# A nanobody against a lipoyl-binding domain protein

A lysine flanked by two methionines marks one edge of the binding site on the target, a lipoyl-binding domain-containing protein from Anaerolineae. All structures and binding outcomes here came from computation, not experiment.

Target: MEKYRVFIGENEYLIEIDGDRIWINGQPIYAGIHFLNENGLFMVEKDTGKREFYIEPQEDGTYRVITRGLQVDAVVESEKGRSKKRAEKKEAGAITAPIPGVVTNILVEAGDAVEHNQVLVVLESMKMLMEFRGPFDGLVEKVAVTKGQKVEKGDEMVRIKKVER

Starting nanobody: QVQLQESGGGLVQPGGSLRLSCAASGSLDGILAIGWYRQVPGKERELVATIPSDVLRMFADSARGRFTISRGNAKNTVYLQMNNLKPEDTAVYYCWSLQLLRGLVETWGQGTQVTVSS

Computed backbone of the complex, before any changes:
Amino acid sequence: MEKYRVFIGENEYLIEIDGDRIWINGQPIYAGIHFLNENGLFMVEKDTGKREFYIEPQEDGTYRVITRGLQVDAVVESEKGRSKKRAEKKEAGAITAPIPGVVTNILVEAGDAVEHNQVLVVLESMKMLMEFRGPFDGLVEKVAVTKGQKVEKGDEMVRIKKVER
Amino acid sequence: QVQLQESGGGLVQPGGSLRLSCAASGSLDGILAIGWYRQVPGKERELVATIPSDVLRMFADSARGRFTISRGNAKNTVYLQMNNLKPEDTAVYYCWSLQLLRGLVETWGQGTQVTVSS
């Protein structure tokens, strides 16, 4: 029996694993979990269907989980080596590809002024369009991709420099 | 648990626009995602658009370039702006939310009919 504490935002979940059996906060979860490729793609199979998940370990020990309509960051703590760590901002303004995909649109150029929530770049992945928006008001410092370019997870696409007063 | 109420559906001509609204109330704890699905009779519900975070929006390919999704000011309201509507967009549109409470809890609104025909 393995036990983990998983934190998503301010919420904490107790995960218990015994072979193929999984409990979340004491509730049994009946699912098949299949590793599909070395890029961290998984398929979760339940009675009601199948869903693909991309799970990426981060440098700070957190895990990023992406699926259709969902993106969350999770902190996982085990009995042995544990790090209870809130996500730190790494490079504020660096917009990186969270999963492999193709750049379909770029709406900014280096030197442009941008506002919070302004659409910067669009990525197609998992048969979905992912619009990335400015995290704050600032200037476009760098555009590192071109339309039609294939990107891998972690590839920087756009960098925004915050304008301070 | 969250409670969801849609509005804004109706009849529109091809090329027209509609704006759907989803009001969220009740418990908003543990929300992982909120957005829109649609269902054509005889088919399964399909994703249209969601808001996973402040800086990310996700759309089905069928919505490419025509739909936008946004939140209202300091409100528990989500909007789907649908432009350049086509007959293929005819469906019941559902507001949808996923919460992680003691387990995963899906919540659906009652649906609002969108009909695109001349």

Numbering is sequential along each chain, without an antibody scheme. Every mutation was made in the nanobody, and each step was built on and compared with the current lead, initially the starting design.

## R57→Y + F59→Y

In CDR2, R57 and F59 made backbone hydrogen bonds to target E131 and L129, respectively. R57 also lay against target R133, and F59 against E131.

Predicted affinity improved, and this variant became the current lead. Both tyrosines kept the backbone bonds and packing. Removing a positive charge beside R133 probably helped, though neither mutation was tested alone.

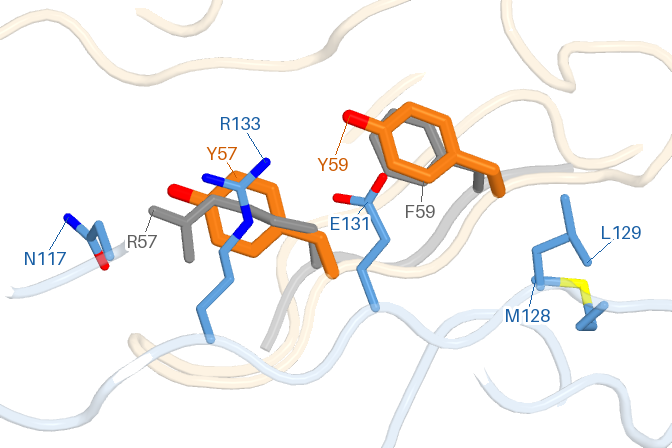
R57→Y + F59→Y near target L129, E131 and R133, with old side chains gray, new ones orange and target residues blue. Throughout, dashed lines are the polar contacts of just the one model drawn; the description keeps to bonds found in a majority of the models.

## V55→E + L100→V

V55 in CDR2 paired its backbone with target R133 and touched P135. L100 in CDR3 contacted target I8 and Y13, hydrogen-bonding to the latter through its backbone.

Versus the current lead, the variant was predicted to bind about equally well and was not kept. E55 preserved valine's contacts, V100 shifted to target N11, and binder M58 lost target M130.

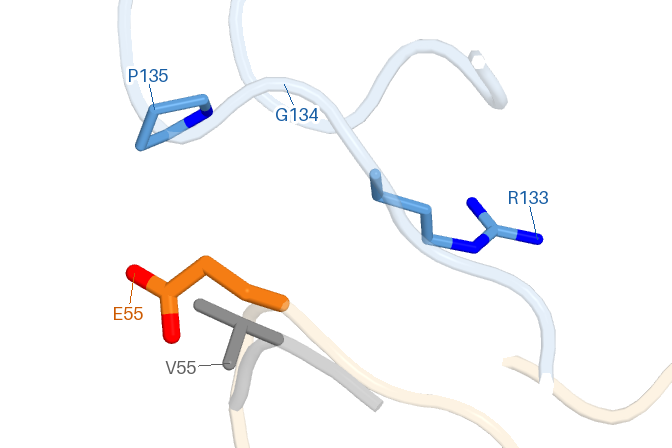
V55→E beside target R133, G134 and P135.

## P52→V + D54→F + Y57→I + R102→E

P52 rested on target L70 and Q71, D54 grazed N117 and R133, Y57 lay along E131 and R133, and R102 touched Q27.

With these mutations, the complex was expected to form far less readily. No reliable binding arrangement emerged, so no single mutation could be blamed.

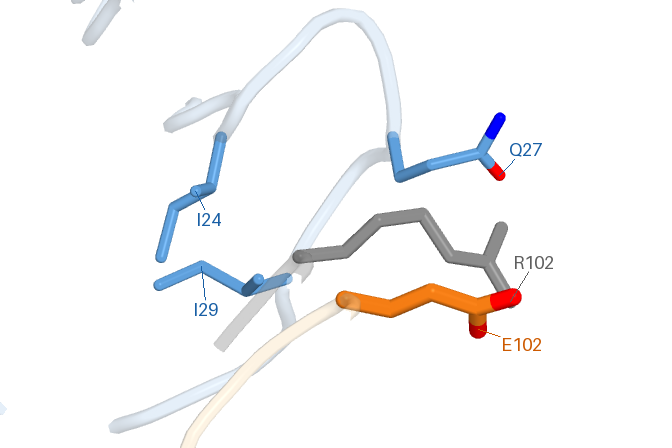
R102→E near target I24, Q27 and I29.

## D29→K + V55→E + L98→F + L100→V

D29 in CDR1 had no persistent contact, while L98 in CDR3 touched target L70. V55 sat by target R133 and P135, and L100 by I8 and Y13.

Computed affinity increased, and all four mutations entered the current lead. F98 stayed on target L70, joined by binder W96. V100 touched target I8 and N11, E55 kept its contacts, and M58 again lost M130. Since V55→E + L100→V had been neutral, the gain likely involved the other mutations. Aromatic packing around L70 seemed the better explanation, as K29 remained out of steady contact.

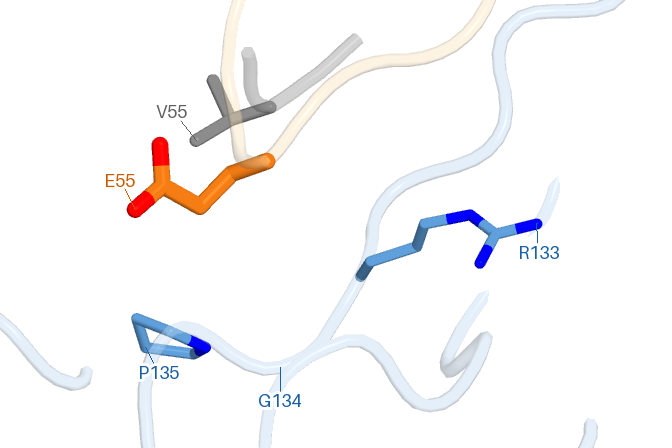
V55→E with target R133, G134 and P135.

## L32→I + G103→S

L32 in CDR1 leaned on target V72, and G103 in CDR3 brushed target Y13.

Following these mutations, the target was predicted to be bound about as well as by the current lead, which stayed in place. I32 only grazed Q71 and V72, and S103 remained marginal at Y13, suggesting that close packing here mattered little.

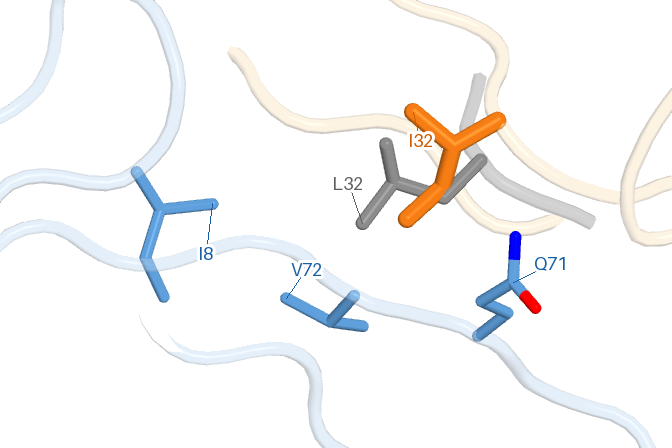
L32→I near target I8, Q71 and V72.

## Y57→R + Y59→F

This step reversed the first. Besides their backbone bonds, Y57 touched target R133 and now hydrogen-bonded to N117, while Y59 lay on E131.

Modelled affinity diminished, so the tyrosines stayed. The backbone bonds survived, but the N117 bond disappeared and R57 again put positive charge beside R133, a plausible cost. Binder W96 also left target L70, while L104 gained I8.

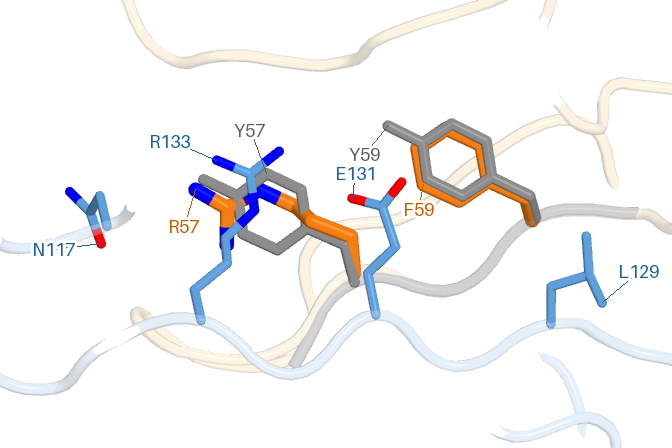
Y57→R + Y59→F among target N117, L129, E131 and R133.

## P52→F

P52 in CDR2 sat against target L70 and Q71.

Versus the current lead, P52→F was predicted to bind far worse, and the complex could not be placed with confidence. The rigid aromatic ring was probably too bulky for this spot.

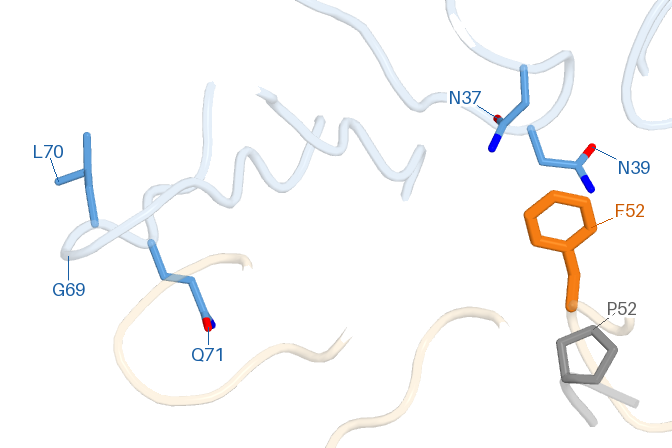
P52→F near target N37, N39, G69, L70 and Q71.

## P52→G + E55→Q + Y59→W + L101→K

P52 contacted target L70 and Q71, E55 and Y59 paired with the backbone at R133 and L129, and L101 brushed N11.

The modelled complex formed far less readily and had no dependable geometry. Glycine may have loosened CDR2 and removed packing, but the mutations' effects could not be separated.

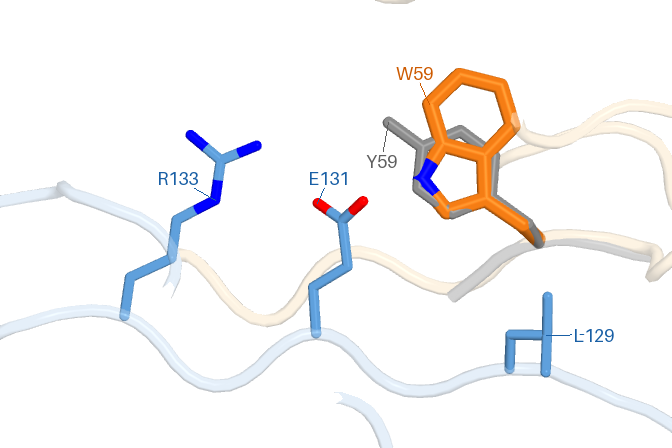
Y59→W beside target L129, E131 and R133.

## S53→V + Y59→I

S53 made only glancing contact with target Q71. Y59 bonded to the backbone of L129 and covered E131.

As a result of the pair, predicted affinity fell sharply, with no credible docking. Losing the flat ring over E131 was one possible cause, and crowding by V53 another.

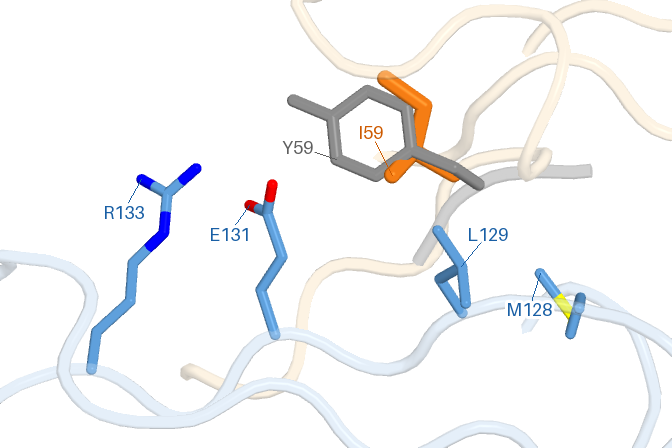
Y59→I near target M128, L129, E131 and R133.

## P52→L

This step again replaced the proline resting on target L70 and Q71.

Following P52→L, the target was expected to be bound better, and the variant became the current lead. L52 kept both contacts. Binder L47 reached target G69, D54 reached H116, and the G103 backbone bonded to N11, which V100 left. Leucine, slimmer and more flexible than phenylalanine, may have filled the space without crowding it.

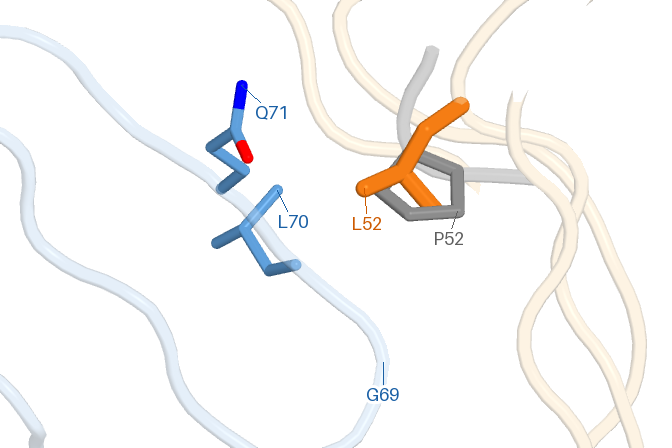
P52→L beside target G69, L70 and Q71.

## T50→R + E55→S + V100→G + L101→R

T50 lay against target G69 and hydrogen-bonded to its backbone. E55 sat by target R133 and P135, V100 touched I8, and the L101 backbone bonded to N11.

Predicted affinity dropped far below the current lead's, leaving the arrangement unresolved. Arginine may not have fitted threonine's close approach to G69, although the other mutations could also have contributed.

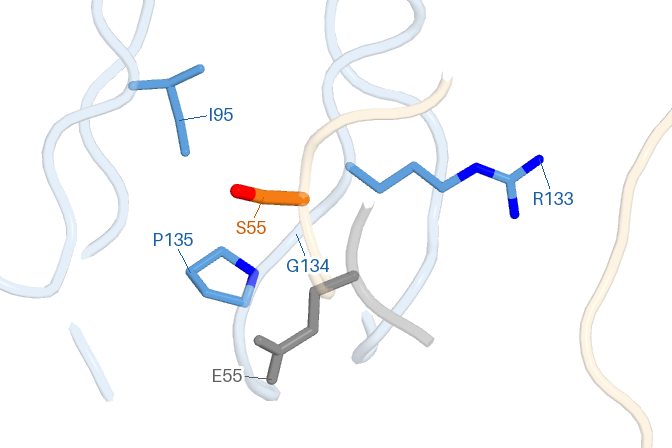
E55→S near target I95, R133, G134 and P135.

## Y59→F + F98→L

Both mutations restored starting residues. Y59 lay along target L129 and E131, and F98 against L70.

Versus the current lead, the variant bound far worse in the prediction, with no trustworthy placement. Earlier designs had docked with both F59 and L98, so their effect apparently depended on the surrounding sequence. The contacts did not explain so large a loss.

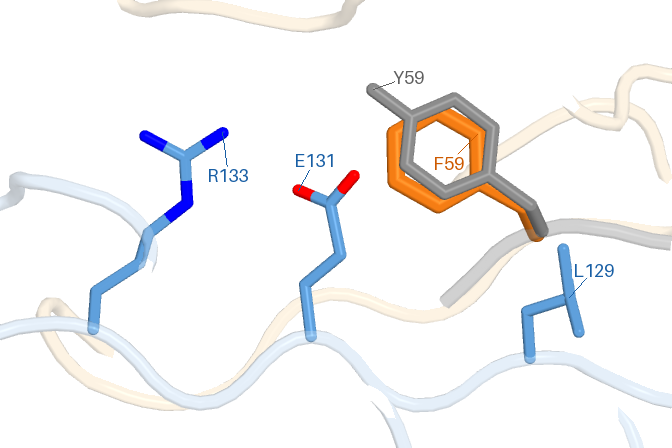
Y59→F beside target L129, E131 and R133.

## T50→N + D54→S + E55→F + L56→H

T50 bonded to target G69, D54 contacted H116 and N117, E55 paired with R133, and L56 nestled against M130 and F132.

The complex was predicted to form far less readily, and its geometry was uncertain. Polar histidine may have suited the greasy M130 and F132 poorly, but it was not tested alone.

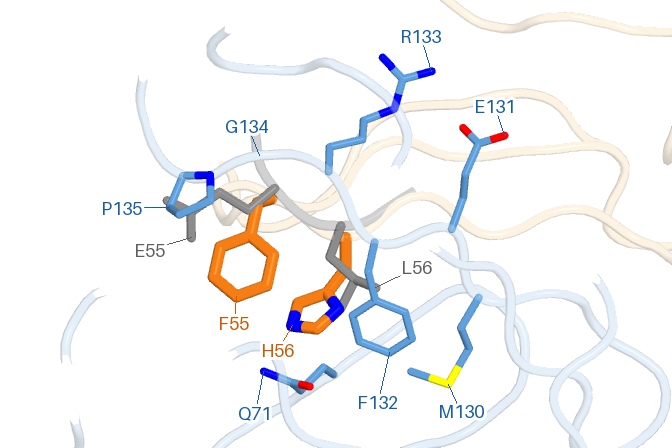
E55→F + L56→H, laid onto the earlier design's pose, near target Q71, M130, F132, R133 and P135.

## E55→T

E55 paired its backbone with target R133 and touched P135.

Computed affinity held about level, and E55 was retained. T55 made the same contacts, as valine had, suggesting that the backbone mattered more here than side-chain charge.

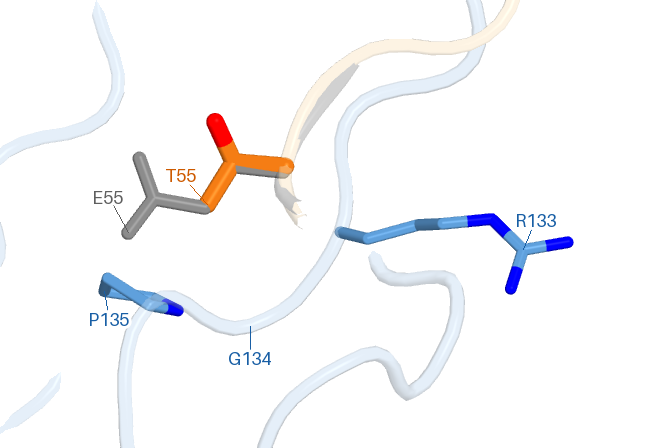
E55→T beside target R133, G134 and P135.

## L56→P + F98→Y + V100→L + L104→Y

L56 contacted target M130 and F132. In CDR3, F98 touched target L70, V100 touched I8, and L104 touched I8 and Y13.

Following these mutations, the target was predicted to be bound far worse, with no settled orientation. Proline may have distorted the CDR2 backbone pairing, though the CDR3 mutations could not be excluded.

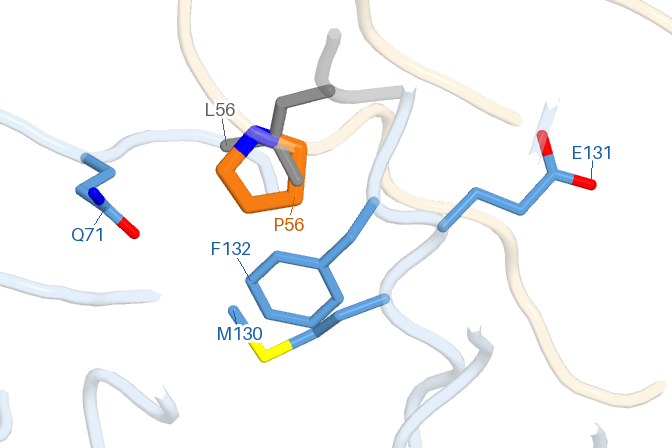
L56→P near target Q71, M130, E131 and F132.

## The final design

The best design came from the P52→L step and was predicted to bind far better than the start, with a confidently modelled interface. It carried D29→K + P52→L + V55→E + R57→Y + F59→Y + L98→F + L100→V.

Final nanobody: QVQLQESGGGLVQPGGSLRLSCAASGSLKGILAIGWYRQVPGKERELVATILSDELYMYADSARGRFTISRGNAKNTVYLQMNNLKPEDTAVYYCWSFQVLRGLVETWGQGTQVTVSS

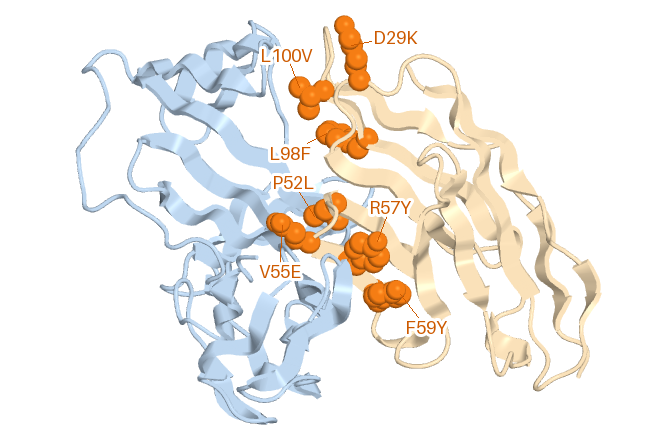
The final complex, with the target pale blue, the nanobody pale orange and side chains that differ from the start as orange spheres.

## What this target wants

The predictions favor a CDR2 strand pairing binder positions 55, 57 and 59 with the backbone of target R133, E131 and L129. Tyrosines at 57 and 59 were preferred as a pair, while position 55 accepted valine, glutamate or threonine. Hydrophobic L56 against target M130 and F132 was present in every confidently modelled design.

Around target G69 and L70, the predictions favor leucine at binder position 52, and the best design combined it with aromatic W96 and F98 and a small hydrogen-bonding T50. Its CDR3 also placed aliphatic V100 and L104 against target I8, with backbone bonds to N11.

The clearest things to avoid are phenylalanine at 52 and giving up the tyrosine pair, with positive charge beside target R133 a likely liability. Replacing T50 or L56, or putting isoleucine or tryptophan at 59, also looked risky, though only within combined mutations.